Editing a minibinder against a bacterial hemerythrin-like domain-containing protein

Target sequence: MAELSFVSLLDIHKVLKELFLQHQESLLDGDLTRGAERLEEFERNLLRHIRDEEDLLLPVYVRAGAIPGGPPVLFTGEHKRMQELLAGFKQTLSSLAQTPDGRKRGILWLLDRQATFKNLMEHHDLREANILYPALDRVTSEAERREILGRCGPGSR

Starting binder sequence: MKEKISKEELFSLIMKVVRKYGYEELFSEEVAKELVEWIFKFAGGYDIDEIMKVVEEMRRSFSDPYLRKFFERLLKKLEKFKKEE

Here is the predicted structure of the unmutated complex.
Amino acid sequence: MAELSFVSLLDIHKVLKELFLQHQESLLDGDLTRGAERLEEFERNLLRHIRDEEDLLLPVYVRAGAIPGGPPVLFTGEHKRMQELLAGFKQTLSSLAQTPDGRKRGILWLLDRQATFKNLMEHHDLREANILYPALDRVTSEAERREILGRCGPGSR
Amino acid sequence: MKEKISKEELFSLIMKVVRKYGYEELFSEEVAKELVEWIFKFAGGYDIDEIMKVVEEMRRSFSDPYLRKFFERLLKKLEKFKKEE
């Protein structure tokens, strides 16, 4: 609409970061039910974003040829790892909900584990901002960008 | 000085960097193998100087310090590997 650059997809990254923080705030409150609900919302948004990138963006990114930023598998590998870590967080939350004593230590453990996930996300987001999205801008016309970006976003699948 | 490096040797150097500096969340063994194939594709062969040129080009392309440092560390491993023997 207003922006004809793939960099505009960084707005989705801001939403994802906020959703994950809301999940972590629920954990700090000791509210594991809300924590699980917030993690499910985060996951839905992350999976939608991943699907758009893998189905719509990465095939176009390959057009760059000798891409100095490395193979597409660096992105899809990160996506797979994020999903694996999320599955682990969901499993840990389920276990903590059934363990009244020791819950604070379990939450601390989970938050420590999540630091790794947040680092992975931060690195991933920086590569998208600095490598993927600019490369897509360089190898597409404005008409192509309008078409692809019009297909990205909430509710597309 | 070594003139060539095999895919297996490059994979080993990558995994040493991964384990020593904590890059496991980005560089699984699967991802590292794909990176090896990518590097050899653009180097066009087993010539270690060509391999190092590709790795340096990748390092320069990243504005992200995390990946730039990974490839910097890999280049240092390659320099040491070349000078062995």

Every structure and binding effect described here is a computational prediction, not a measurement.

In the first trial, Glu25→Pro/Glu30→Arg/Phe62→Ser/Leu67→Glu in the binder is expected to lower affinity for the target. The edits remove salt bridges from Glu25 and Glu30 to target Arg81 and Lys80. They also put polar groups where Phe62 rests on target Gly69 and Ile131, and Leu67 on target Arg127. The variant cannot be placed reliably, so which change matters is unclear.

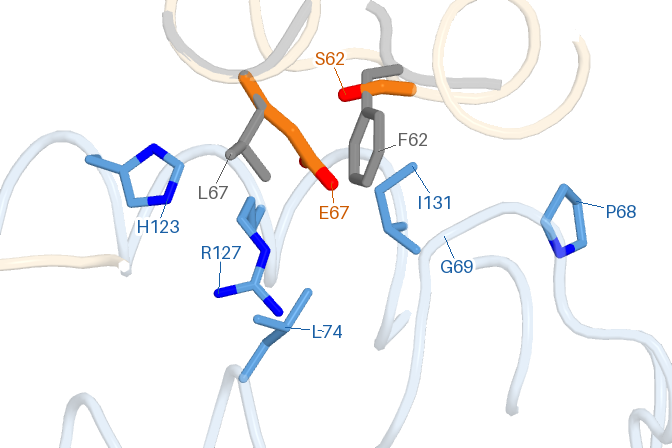
Binder Leu67→Glu/Phe62→Ser is overlaid on the earlier pose near target Gly69, Arg127 and Ile131, with old side chains gray, new ones orange and target residues blue. These views use one predicted model apiece and draw its polar contacts as dashes; the text counts only contacts that most of the models share.

In the prediction, Glu34→Val/Leu35→Ile renders the binder about as sticky as before. The original pair, on the second helix, lies against target Val73 and Pro71. The new contacts are uncertain, but branched hydrocarbon side chains plausibly suit that nonpolar patch. The starting design stays.

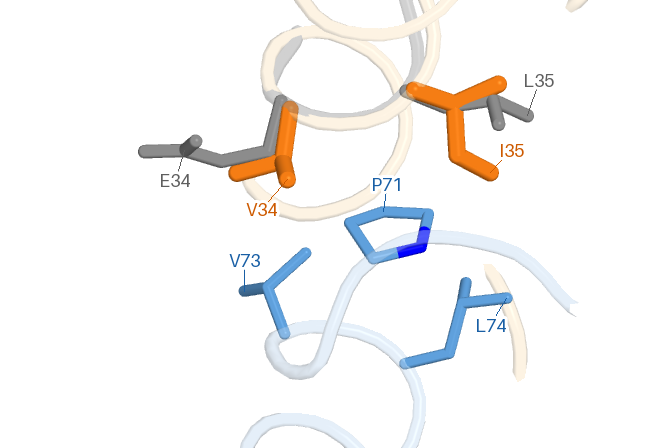
Binder Leu35→Ile/Glu34→Val is overlaid on the earlier pose beside target Pro71, Val73 and Leu74.

With Trp38→Ile/Ser61→Asn/Phe62→Tyr/Asp64→Thr in place, the modelled binder appears to underperform the starting design. Binder Trp38 covers target Gly70, Pro71 and Pro72, while Ser61 hydrogen-bonds to the target backbone at Pro68 and Gly69, and Asp64 to target His123. Aromatic faces sit well on proline rings, so losing the indole may hurt, though there is no dependable structure to check.

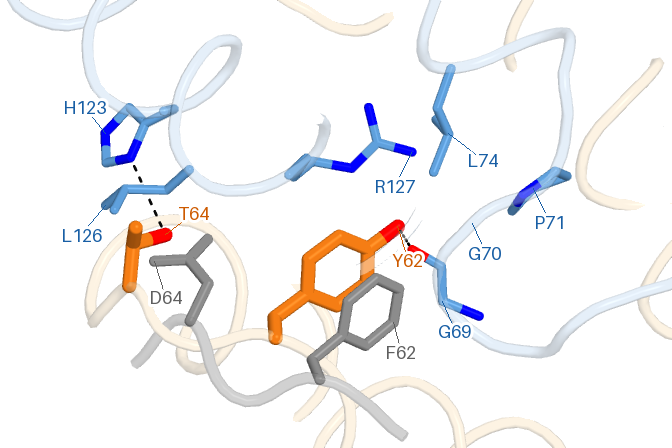
Binder Phe62→Tyr/Asp64→Thr is shown with target Gly69, Leu74, His123 and Arg127.

Against the starting design, Leu26→Asn/Phe27→Trp/Trp38→Asn/Tyr66→Ser is predicted to give a poorer binder. Originally, Leu26 meets target Glu78, Phe27 target Leu74, and Tyr66 target His123. The new arrangement is unresolved, but making three bulky residues polar and less space-filling, including the one over the target prolines, probably sacrifices buried surface.

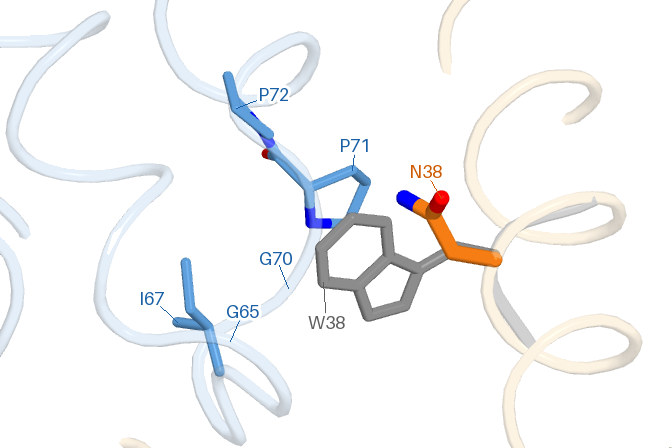
Binder Trp38→Asn is superimposed on the earlier pose by target Gly70, Pro71 and Pro72.

Glu25→Tyr/Glu34→Leu/Met58→Trp/Ser63→Leu is expected to lower affinity. It gives up the salt bridge to target Arg81 and the Ser63 hydroxyl near target Asn130, and puts a large ring where Met58 only grazes target Pro68 and Gly70. Crowding is possible, but without a trustworthy pose that remains a guess.

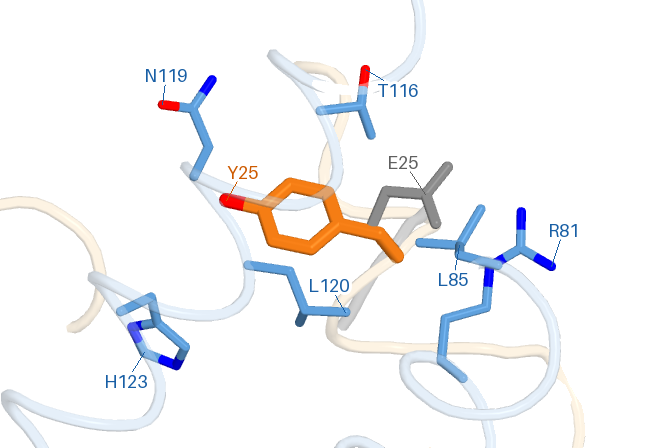
Binder Glu25→Tyr is laid onto the earlier pose near target Arg81, Thr116 and Leu120.

As modelled, Glu25→Asp/Tyr66→Phe makes the binder neither more nor less sticky, and is not carried forward. Although the contacts are uncertain, Asp keeps the charge that pairs with target Arg81, and Phe keeps the ring that meets target His123. The hydroxyl of binder Tyr66 seems dispensable.

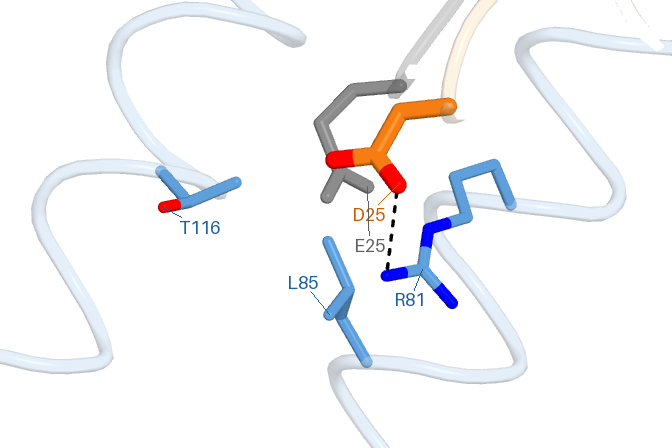
Binder Glu25→Asp appears with target Arg81, Leu85 and Thr116.

With Trp38→Leu/Tyr66→Asn, the binder is predicted to fall short of the starting design. Both edits remove rings, one from target Pro71 and Pro72 and the other from target His123. Leucine is still hydrophobic but offers no flat face. Either loss could be responsible, and no clear binding mode emerges.

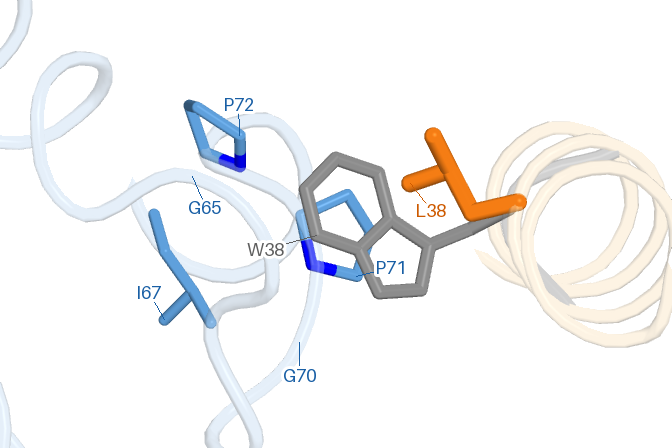
Binder Trp38→Leu is overlaid on the earlier pose beside target Ile67, Pro71 and Pro72.

Compared with the starting design, Ser61→Glu/Leu67→Ile is predicted to leave a weaker binder. Ser61 sits close enough to the target's Pro68–Gly69 loop to bond with its backbone, where a long, charged glutamate may fit poorly. Isoleucine also changes the shape offered to target Arg127, and neither new residue can be located with confidence.

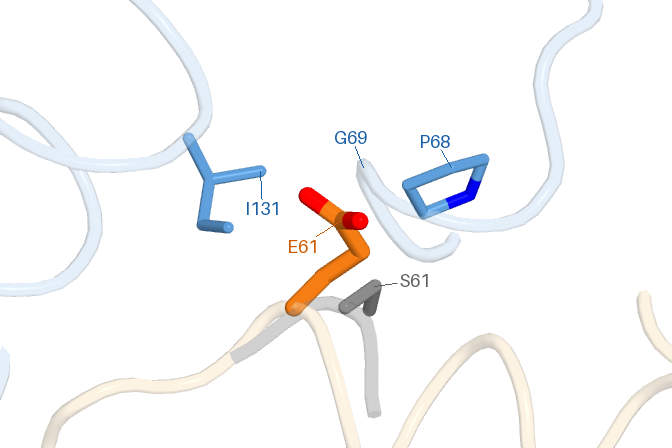
Binder Ser61→Glu is shown with target Pro68, Gly69 and Ile131.

Glu25→Tyr/Leu26→Lys/Ser61→Met/Asp64→Tyr is expected to reduce affinity. Lysine could in principle pair with target Glu78, but the geometry is too uncertain to tell. Any gain may be outweighed by replacing the small side chains that hydrogen-bond to the target loop and to target His123.

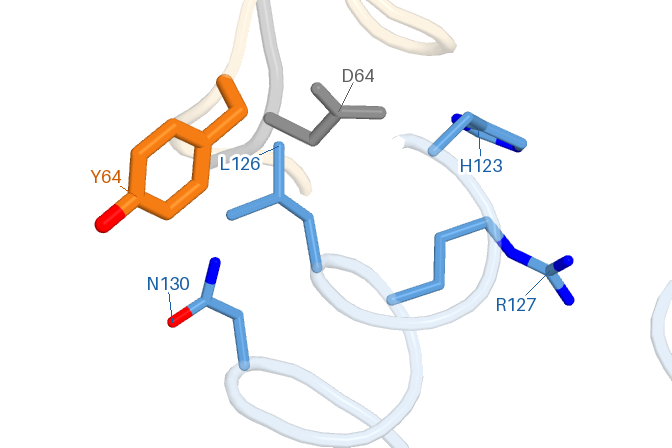
Binder Asp64→Tyr is superimposed on the earlier pose near target His123, Arg127 and Asn130.

In the calculation, Glu25→Asp/Tyr66→Thr renders the binder less sticky. The same Asp25 is tolerated alongside Phe66, so the difference points to binder position 66. The pose is again unsettled, but I would infer that an aromatic ring covers target His123, or supports the binder's fourth helix, better than threonine does.

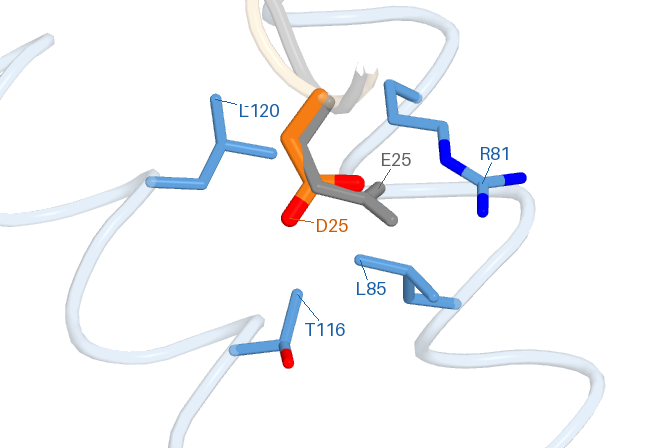
Binder Glu25→Asp is laid onto the earlier pose by target Arg81, Thr116 and Leu120.

With Phe42→Leu/Ser63→Val in place, the modelled binder appears to outbind the starting design, and becomes the best design so far. Leu42 keeps the contact with target Ala66 and also reaches Pro68. Val63 lies against target Asn130 where serine made a hydrogen bond. Elsewhere, binder Trp38 gains target Ala66 and binder Met58 gains target Pro71, while Ser61 lets go of target Pro68. Broader nonpolar contact around this loop may explain the gain, but neither edit can be credited alone.

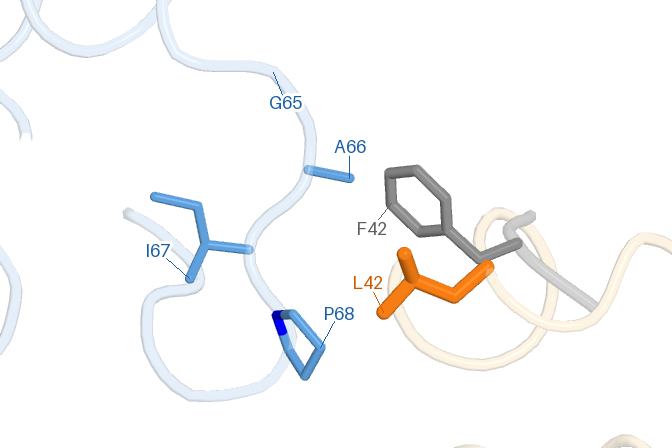
Binder Phe42→Leu appears with target Gly65, Ala66, Ile67 and Pro68.

Against the best design so far, Trp38→Tyr/Val63→Asn is predicted to leave binding about unchanged, and is not kept. Tyrosine reproduces tryptophan's contacts with target Ala66, Pro71 and Pro72, along with its hydrogen bond to the Ile67 backbone, so a single ring seems sufficient. Asn63 only brushes target Asn130, suggesting that close contact there matters little.

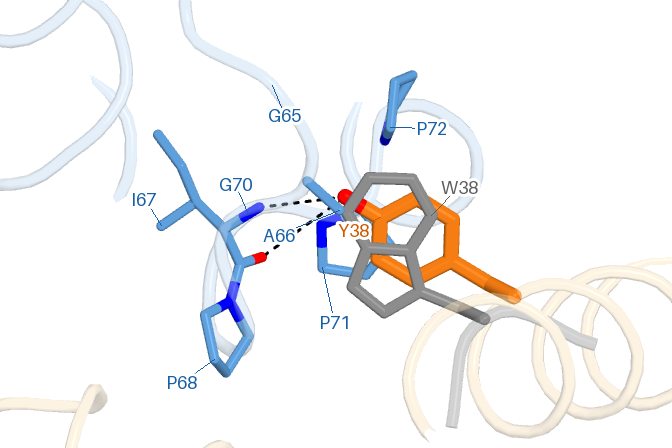
Binder Trp38→Tyr is shown with target Ala66, Ile67, Pro71 and Pro72.

Glu57→Met/Ser61→Glu is expected to lower affinity relative to the best design so far. There, binder Glu57 rests on target Pro68 and Ser61 bonds to the backbone of target Gly69. The variant's contacts are unknown, but another setback involving Glu61 fits the idea that this spot wants a small side chain.

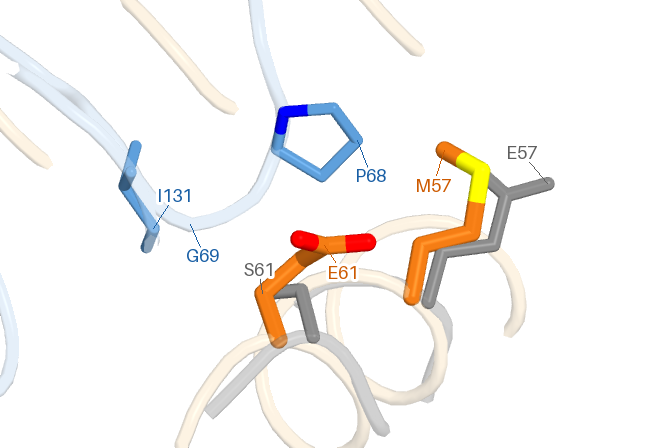
Binder Ser61→Glu/Glu57→Met is overlaid on the earlier pose near target Pro68, Gly69 and Ile131.

As computed, Glu25→His/Leu35→Lys makes the binder far less sticky. In the best design so far, Glu25 forms salt bridges with target Arg81 and Arg113, and Leu35 lightly touches target Pro71 and Val73. Histidine gives up the negative charge, while lysine brings a charge toward a nonpolar patch, where shedding water would be costly. No reliable structure distinguishes these explanations.

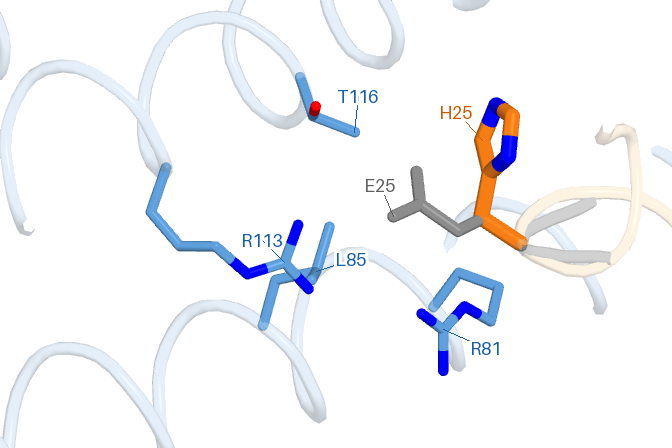
Binder Glu25→His is superimposed on the earlier pose beside target Arg81 and Arg113.

With Trp38→Phe/Leu67→His, the binder is predicted to outbind the best design so far by a wide margin, and both edits are carried forward. Phe38 cannot hydrogen-bond to target Ile67 through its side chain, but it keeps target Ala66, Pro71 and Pro72 and adds Pro68. His67 only skims target Leu74, Glu78 and Arg127, whereas leucine rested on Arg127. Binder Leu26, Leu35 and Ser61 gain contacts with target Leu120, Pro71 and Pro68, respectively, while Met58 leaves target Pro71 and Asp64 loses its hydrogen bond to target His123. The smaller ring may seat better among the prolines, though the two edits' contributions cannot be separated.

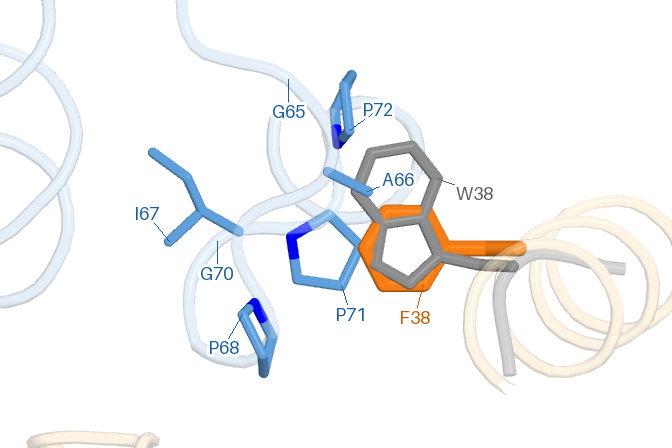
Binder Trp38→Phe appears with target Ala66, Pro68, Pro71 and Pro72.

Against the best design so far, Glu25→Pro/Lys41→Glu/Met52→Ile/Phe62→Met is predicted to give a better binder, and all four edits are kept. Pro25 still lies against target Arg81 but loses the salt bridge and backbone hydrogen bond, so that charge pair seems optional. Glu41 now grazes target Ala66, and position 52 has no steady contact before or after. Met62 retains target Gly69 and Leu74 but gives up Pro71 and Arg127. Binder His67 settles against target Leu74 and hydrogen-bonds to Arg127, perhaps because flexible methionine makes room. Binder Leu26 gains target Glu78, while Phe27 and Val63 lose target Leu74 and Asn130, respectively. These exchanges do not single out a cause.

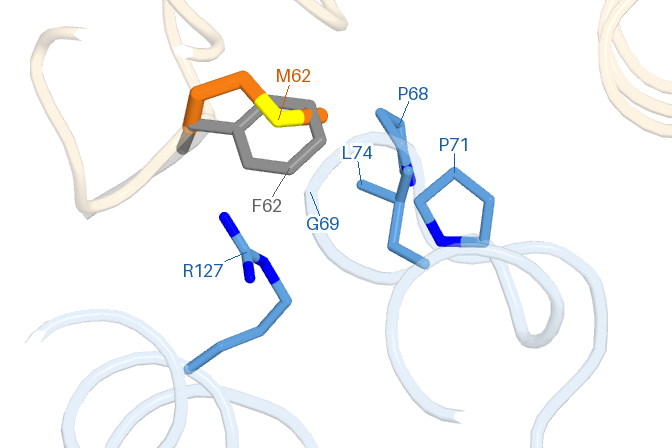
Binder Phe62→Met is shown with target Gly69, Pro71, Leu74 and Arg127.

The best design overall carries Glu25→Pro/Trp38→Phe/Lys41→Glu/Phe42→Leu/Met52→Ile/Phe62→Met/Ser63→Val/Leu67→His. It is predicted to bind far better than the starting design, with a confidently modelled interface.

Final binder sequence: MKEKISKEELFSLIMKVVRKYGYEPLFSEEVAKELVEFIFELAGGYDIDEIIKVVEEMRRSMVDPYHRKFFERLLKKLEKFKKEE

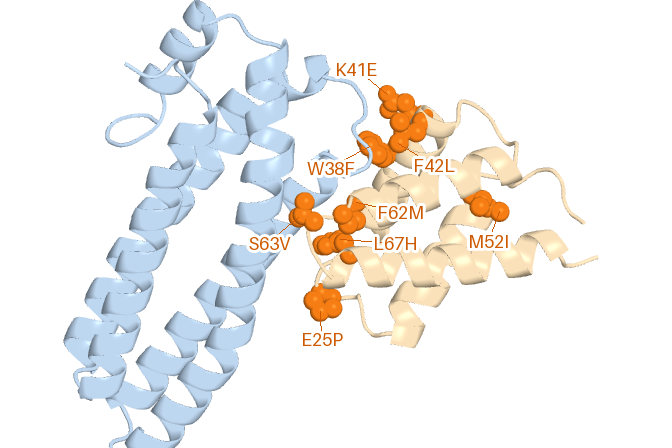
The whole final complex shows the target in pale blue and the binder in pale orange, with side chains that differ from the start as orange spheres.

The predictions favor a binder that covers the target's proline-rich stretch from Ala66 to Leu74 with mostly nonpolar side chains. That means an aromatic ring at binder position 38, phenylalanine in the best design, supported by aliphatic residues at 31, 35 and 42, methionines at 58 and 62, and a small serine at 61. On one flank, binder Pro25 and Leu26 rest against target Arg81. On the other, target Arg127 receives a nonpolar contact from binder Val63, a salt bridge from Asp64 and a hydrogen bond from His67. An aromatic residue is also favored at binder position 66, although it is not among the final contacts.

The predictions argue against nonaromatic residues at binder positions 38 and 66, larger side chains at 61, and lysine at 35 beside the nonpolar patch. Most of these preferences are inferred from edits made together, and context matters: Pro25 appears in both a losing variant and the best design.